The target is an AraC family transcriptional regulator from Klebsiella: MEQHAGDFSVTVRDVRQLTQTESDLLTLLWVLEGSVNLAVAEGASQPLAADGLAIVNRNRRWSLRSAGANAVMILTLSASWLARLDNAFFAVDYQITPRTRDADDGLRRLMRQLLVSGLVNHPGHYRLEANRWLSEIALLLATRFSQPIASTPRRDTEKMEPENSQRGGADRG

Our starting binder is an antibody Fv: VH: QVQLKQSDAELVKPGASVKISCKASGYGFTINHYHWVKQKPEQGLDWIGYIYPLLGITKYNEKFKDKVTLTADKSSSTASMHLNSLTSEDSAVYFCKRQLGNLEYWGQGTTLTVSS VL: DILMTQSHKFMSTSVGDRVSITCKASQDIYNYLAWYQQKPGRSPKVLIYSASNRYTGVPDRFTGSGSGTDFTLTISNVQSEDLTDYFCQQSFDYPYTFGVGTKLELK

This is the structural model for those sequences.
């Protein structure tokens, strides 16, 4: 399922190679089956095993690679929609950390509800159901997954993400 | 290109059970819906239901709920339809359809004949 | 259940003509309608999805129109291979349902 409201996109992919340039989208990744390797910006590639969950903040390039069969849920949230809902939403970054461990299953549960709504939905009610789940996801992110945007001084300067966007592997299918 | 191959025609006796299979090739078996459709001669098409293998979600037309069980085997990339307590009313051509969003691919059909 | 009615079980036409096949839903289904073609002994083939979008590889002579309850498949410049069966299907609410079909025949 792809792009229902223009404010978000839900896609489930069997990934071999997927690369995304910088965009104003917040991206949530959930490995439903198999495993993939995630690389964000200039960071090292890291494995995401089955049930692995990751957040890619706005304006970061990222990629997924896998040699085996997999299924990855990719949820993208537009900055324009979220900023209208909560104008401070993007004053922070969002991250999966050990501190969020007790909330990770809650986030997975909400993402599953959103996914199932698109898979089994009655079309006339989908937009209402999707907005419900998206609002709960945004609230959970803001209350349990937020952290200050770190501009940590270092010997080697960490670059701010350029404002470039590139289409993901989403299609109409 | 994705291919979807159904099992061979079946001739069975009333009261028996049968399994009709639908083997998918290519990537993405679990992320597609597998729909099943019944067609009797000179009659319209009846939607039976679907299975979404990734999450194990099934949806059945109530007309077929007690007749049909839908399953999927990820290791063989095969969706299957089990029909029980067969009667002559179950004689038909059965199609499977693989669907991802607006993309769809139909199997060739499996003819089931239930005769006494 | 949503009833899909195709008012004409048979329609006669000539090669080169323009023909319109109709389908009516028993309730508002918005644009959740597909048109299928089926030749004898073959699987259904999708022509139109979402009421008006032509499926990949379908010739331009096939056009879908309508929304709500009234839908039309129009075939311009009918070809001999078009003389077969056409079904509408709704995907708005469960169970998904098909029209009984319209057989397009040579006049």
């Amino acid at each position: 399922m792809e792009q229902h409201a223009g404010d978000f996109s839900v896609t489930v992919r069997d990934v071999r190679q997927l690369t995304q340039t910088e965009s104003d989208l917040l991206t949530l990744l959930w490995v439903l089956e198999g495993s993939v390797n995630l690389a964000v910006a200039e960071g090292a590639s890291q494995p995401l095993a089955a049930d692995g969950l990751a957040i890619v903040n706005r304006n970061r390039r990222w990629s997924l690679r896998s040699a085996g069969a997999n299924a990855v849920m990719i949820l993208t949230l537009s900055a324009s929609w979220l900023a209208r809902l909560d104008n401070a939403f993007f004053a922070v970054d969002y991250q999966i950390t050990p501190r969020t461990r007790d909330a990770d299953d809650g986030l997975r549960r909400l993402m599953r509800q959103l996914l199932v709504s698109g898979l089994v939905n009655h079309p006339g009610h989908y937009r209402l159901e999707a907005n419900r789940w998206l609002s709960e996801i945004a609230l959970l992110l803001a209350t349990r997954f937020s952290q200050p945007i770190a501009s940590t001084p270092r010997r080697d300067t960490e670059k701010m993400e350029p404002e470039n966007s590139q289409r993901g592997g989403a299609d109409r299918g | 290109q994705v291919q979807l191959k159904q099992s061979d025609a079946e001739l069975v006796k009333p009261g028996a059970s049968v399994k009709i299979s639908c083997k998918a090739s290519g990537y993405g078996f679990t992320i597609n819906h597998y729909h099943w459709v019944k067609q009797k001669p000179e009659q319209g098409l009846d939607w039976i239901g679907y299975i979404y293998p990734l999450l194990g979600i099934t949806k059945y037309n109530e007309k077929f709920k007690d007749k049909v069980t839908l399953t999927a085997d990820k290791s063989s990339s095969t969706a299957s339809m089990h029909l029980n307590s067969l009667t002559s009313e179950d004689s038909a051509v059965y199609f499977c359809k693989r669907q991802l969003g607006n993309l769809e691919y139909w199997g060739q059909g499996t003819t089931l004949t239930v005769s006494s | 259940d949503i009833l899909m009615t195709q008012s004409h079980k048979f329609m006669s036409t000539s090669v080169g003509d323009r023909v319109s096949i109709t389908c009516k839903a028993s309730q508002d289904i918005y644009n959740y309608l597909a048109w299928y073609q089926q030749k004898p002994g073959r699987s259904p083939k999708v022509l139109i999805y979402s009421a008006s979008n032509r499926y990949t590889g379908v010739p331009d002579r096939f056009t879908g129109s309508g929304s709500g309850t009234d839908f039309t498949l129009t075939i311009s410049n009918v070809q001999s291979e078009d003389l077969t069966d056409y079904f509408c299907q709704q995907s708005f609410d469960y169970p998904y349902t098909f029209g009984v079909g319209t057989k397009l025949e040579l006049k």

All structures and outcomes here are computed predictions, untested by experiment. Binder residues carry HC or LC, for heavy or light chain, and unprefixed residues are the target's. Numbering is sequential along each chain.

Let's look at the site. On one side are strands, where HC I31 rests on V12, R13 and A71, and HC K74 forms a salt bridge with E33. On the other is a helix, whose hydrophobic V116, L119 and V120 meet loops from both chains.

## Mutant 1: LC 32 and 93

Relative to the starting design, LC Y32->A/D93->N probably binds the same. The tyrosine only grazes P123, and alanine gives that up. At LC 93, either side chain just brushes H122. There seems little to lose here, and we keep the original.

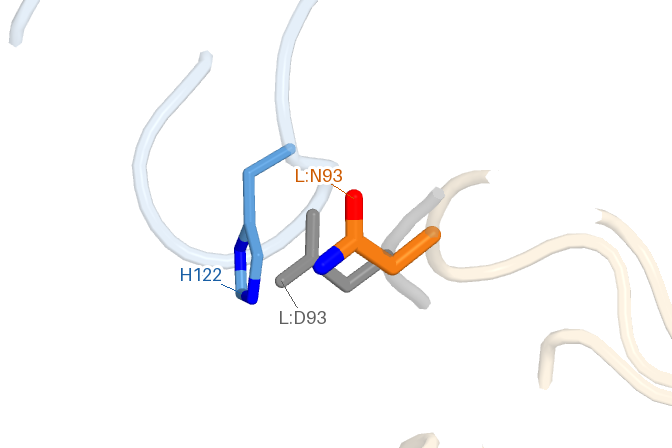
LC D93->N beside H122, with the old side chain gray, the new one orange and the target blue. The close-ups each come from a single predicted structure, whose polar contacts are dashed; the text counts only contacts that most of the models share.

## Mutant 2: HC 32 and 33

When HC N32->D/H33->L is introduced, the predicted complex is tighter. Leucine lies against L119 as histidine did, plausibly a better match for that greasy side chain. HC 32 has no stable partner before or after. Nearby, HC I31 gains a backbone hydrogen bond with M1, though LC Y94 leaves V120. We can't divide the credit, and both replacements go forward.

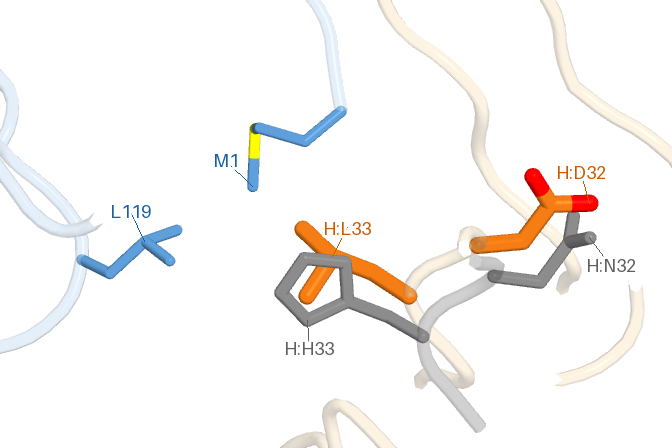
HC N32->D/H33->L with M1 and L119.

## Mutant 3: HC 57 and LC 92

Carrying HC I57->T/LC F92->H, the modelled complex appears far less stable than the best design so far. The smaller, polar threonine loses isoleucine's hold on V116. Histidine trades phenylalanine's contacts at G124 and H125 for H122 and P123. The binder shifts, and HC Y50 loses its hydrogen bond to the L119 backbone.

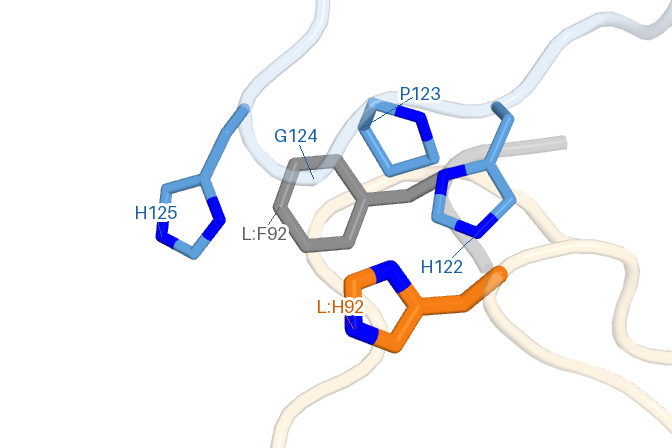
LC F92->H beside H122, P123, G124 and H125.

## Mutant 4: HC 31 and 33

Relative to the best design so far, HC I31->P/L33->R is predicted to bind far worse. No reliable pose emerges, so we reason from the old contacts. Proline may distort the backbone that bonds to M1, while arginine would bring a charge against L119.

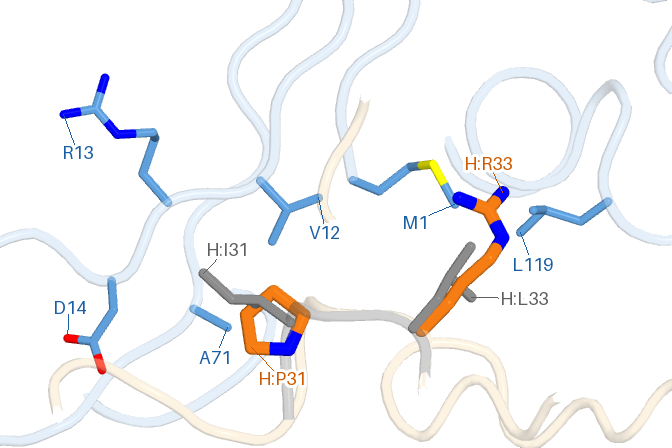
HC I31->P/L33->R laid onto the earlier pose, near M1, V12 and L119.

## Mutant 5: HC 31 and 100

With HC I31->T/L100->F, the computed complex is tighter. Threonine, branched like isoleucine, keeps the M1 backbone bond and the packing on V12, R13 and A71. In CDR-H3, leucine reached only M1, whereas phenylalanine also covers E2 and R13. That broader surface is a plausible explanation, though the ring isn't tested alone. We keep both.

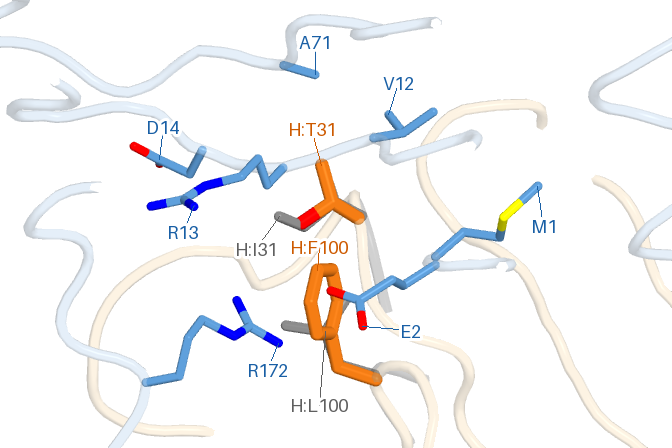
HC I31->T/L100->F with M1, E2, V12, R13 and A71.

## Mutant 6: HC 33 and 55

Carrying HC L33->Q/L55->Y, the complex is predicted to be far less stable, and its arrangement is uncertain. These leucines sat on L119 and L115, respectively. Glutamine may be too polar for the helix, or tyrosine too bulky.

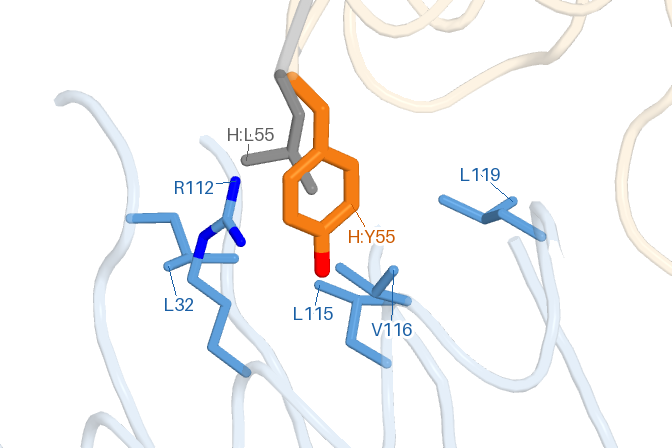
HC L55->Y superimposed on the earlier pose, near R112, L115 and V116.

## Mutant 7: HC 57 and 59

Compared with the best design so far, HC I57->V/K59->M is expected to bind about the same. Valine touches L119 where isoleucine touched V116, and methionine settles on V120, which lysine only skimmed. Meanwhile HC L33 loses L119. These hydrophobic exchanges may cancel, and we adopt neither.

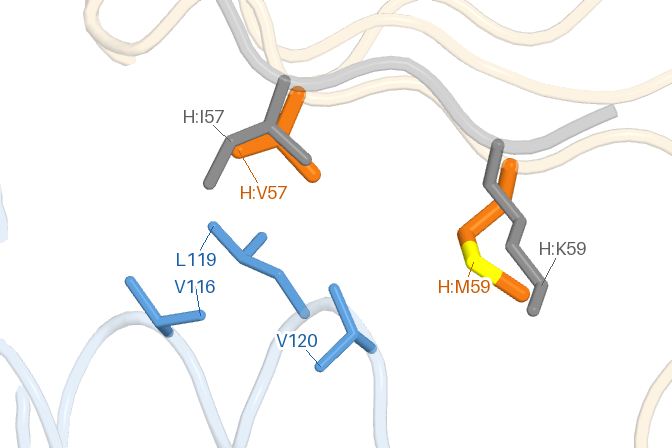
HC I57->V/K59->M against V116, L119 and V120.

## Mutant 8: HC 57 and 100

When HC I57->P/F100->M is introduced, the predicted complex is much weaker, with no dependable pose. Proline could bend CDR-H2 away from V116, and flexible methionine lacks the flat face that covered M1, E2 and R13.

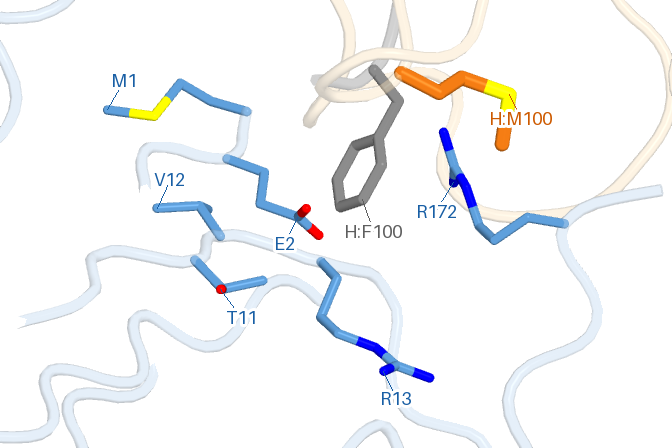
HC F100->M laid onto the earlier pose, near M1, E2 and R13.

## Mutant 9: HC 55, 100 and 101

With HC L55->K/F100->G/G101->S, the modelled complex appears far less stable and the binder can't be placed reliably. Lysine would put a charge by L115, and glycine removes the whole ring at HC 100. Serine replaces a glycine that hardly met E2, and might restrict the loop.

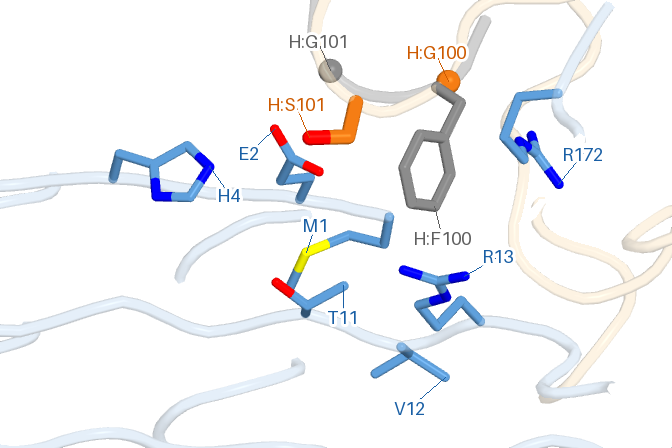
HC F100->G/G101->S overlaid on the earlier pose, near M1, E2 and R13.

## Mutant 10: HC 31 and 52

Relative to the best design so far, HC T31->V/Y52->F is predicted to bind about the same. Valine reproduces threonine's contacts, and phenylalanine lies on M1 and L119 just as tyrosine did. Each loses a hydroxyl, so shape is probably what counts here. We stay with mutant 5.

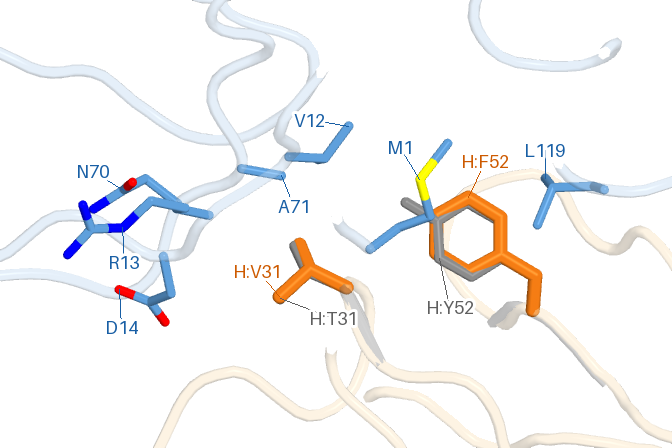
HC T31->V/Y52->F with M1, V12, R13, A71 and L119.

## Mutant 11: HC 32 and 52

Introduce HC D32->Q/Y52->I, and the computed complex is much weaker, its geometry unresolved. In the best design so far, HC D32 has acquired a salt bridge with R172, which neutral glutamine cannot form. Isoleucine may also fail to span M1 and L119 as a ring does.

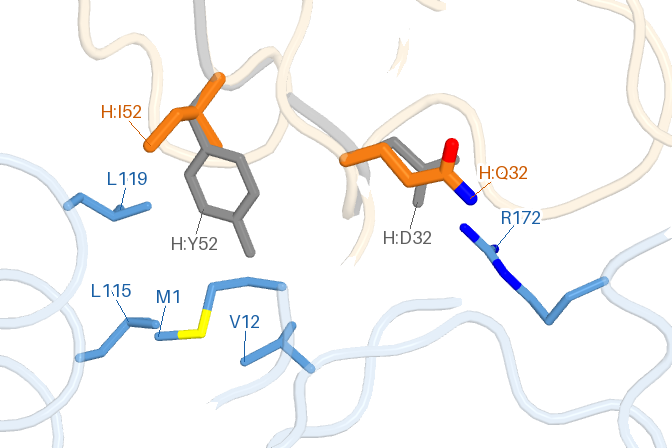
HC D32->Q/Y52->I laid onto the earlier pose, near M1, L119 and R172.

## Mutant 12: HC 32 and 100

Carrying HC D32->Q/F100->Y, the modelled complex appears far less stable. Glutamine loses the R172 salt bridge and finds no substitute. Tyrosine keeps M1 and E2 but exchanges R13 for V12, hydrogen bonding to its backbone. We might suspect the lost charge, although the added hydroxyl could also be costly.

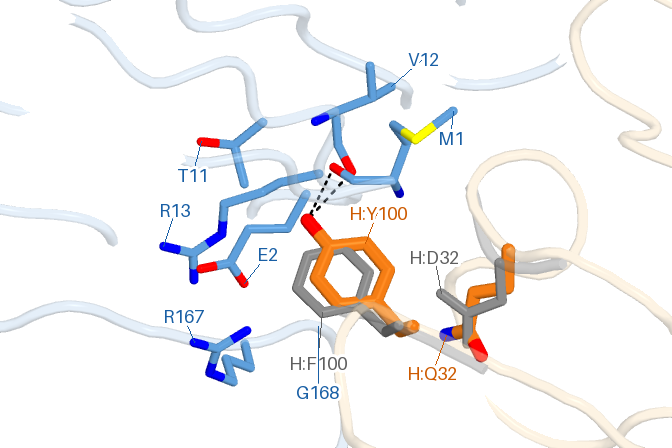
HC D32->Q/F100->Y with M1, E2, V12 and R13.

## Mutant 13: HC 31, HC 103 and LC 94

Against the best design so far, HC T31->E/HC L103->R/LC Y94->R is expected to bind far worse. Without a trustworthy pose, we can only infer why. Glutamate would push a charge toward V12 and A71. One arginine would sit near the like-charged R172, and the other replaces a tyrosine that bonds to the L119 backbone and rests on P123.

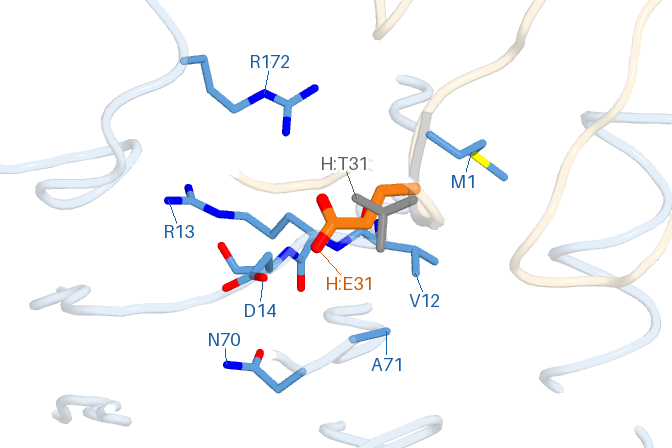
HC T31->E superimposed on the earlier pose, near V12, R13, D14 and A71.

## Mutant 14: HC 28 and LC 32

When HC G28->A/LC Y32->I is introduced, the predicted complex is weaker. Alanine packs and hydrogen bonds with D14, which glycine only grazed, and LC 32 moves from G124 to N121. But the binder shifts, taking HC Y27 off D14 and R16, and HC T31 off V12. Those losses may outweigh the local gain.

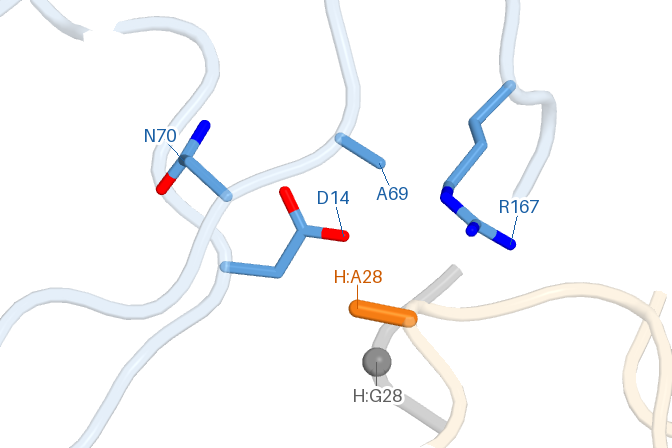
HC G28->A near D14 and N70, with the old binder laid onto the new pose.

## Mutant 15: HC 31 and 32

With HC T31->I/D32->V, the computed complex appears far less stable. Isoleucine keeps threonine's packing, but the M1 backbone bond and R172 salt bridge both vanish, and the binder moves. Since isoleucine served at HC 31 earlier, losing the aspartate is the likelier cause.

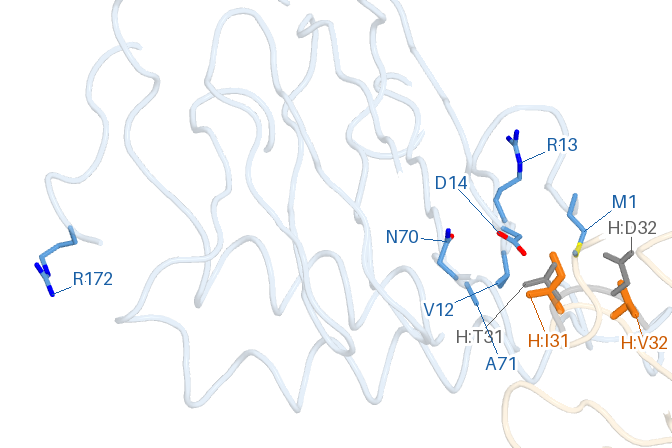
HC T31->I/D32->V with M1, V12, A71 and R172.

## Mutant 16: HC 27, 57 and 103

Relative to the best design so far, HC Y27->R/I57->K/L103->G is predicted to bind far worse. Arginine retains tyrosine's packing and adds a D14 salt bridge and hydrogen bonds to the target backbone, but sits close to positive R16. Lysine abandons V116, glycine loses a glancing touch on R172, and HC F100 comes off M1, E2 and R13. The new polar bonds apparently cannot pay for all that.

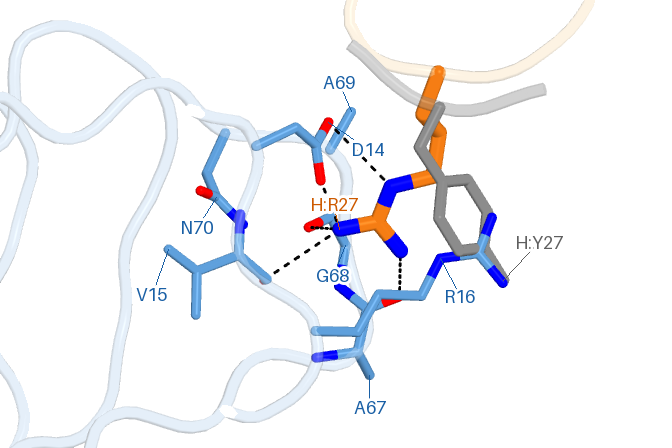
HC Y27->R among D14, V15, R16, A67 and G68.

## Mutant 17: HC 30, HC 59 and LC 93

When HC T30->H/HC K59->M/LC D93->Y is introduced, the predicted complex is tighter. Histidine gives up threonine's hydrogen bond to E33, instead lying on D14 and bonding to the N70 backbone. Methionine packs against V120, and tyrosine rests on H122 without aspartate's hydrogen bond. The same methionine brought no net gain in mutant 7, but it had a different companion there, so the credit stays open. We keep all three.

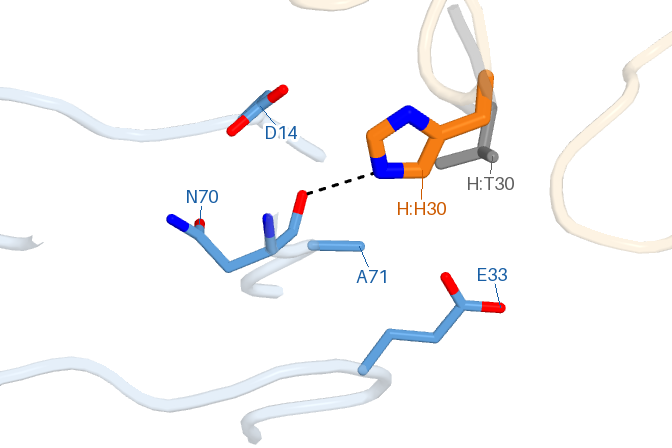
HC T30->H with D14, E33, N70 and A71.

## What this target wants

The best design overall combines mutants 2, 5 and 17, and is predicted to bind far better than the start: VH: QVQLKQSDAELVKPGASVKISCKASGYGFHTDLYHWVKQKPEQGLDWIGYIYPLLGITMYNEKFKDKVTLTADKSSSTASMHLNSLTSEDSAVYFCKRQFGNLEYWGQGTTLTVSS VL: DILMTQSHKFMSTSVGDRVSITCKASQDIYNYLAWYQQKPGRSPKVLIYSASNRYTGVPDRFTGSGSGTDFTLTISNVQSEDLTDYFCQQSFYYPYTFGVGTKLELK

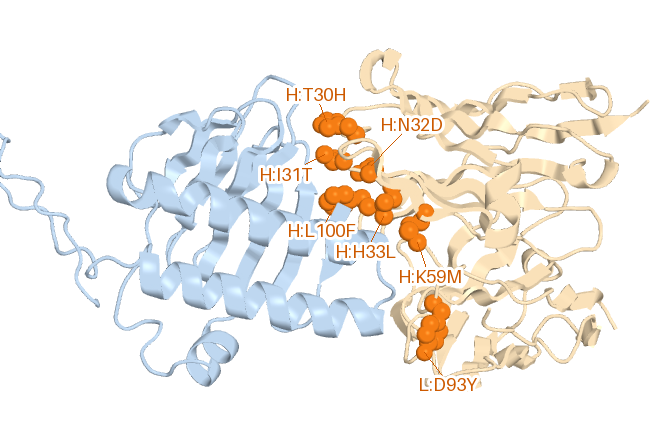
The final complex, with the target pale blue, the binder pale orange and side chains that differ from the start as orange spheres.

On the strands, the predictions favor a compact, branched threonine or valine at HC 31 and phenylalanine at HC 100. Around them, HC Y27 and HC H30 cover D14, and HC K74 pairs with E33. They also favor aspartate at HC 32: every mutant removing it fares far worse, although it never changes alone and its salt bridge is not among the final contacts.

Along the helix, they favor an aromatic ring at HC 52, leucines at HC 33 and 55, and aliphatic side chains at HC 57 and 59. HC Y50 and LC Y94 hydrogen bond to the L119 backbone, while rings at LC 32, 92 and 93 cover H122 to G124.

What should we avoid? Judging from combined replacements, the predictions disfavor charge or proline at the packing positions, polar side chains against the hydrophobic helix, and new hydrogen bonds bought at the expense of existing packing.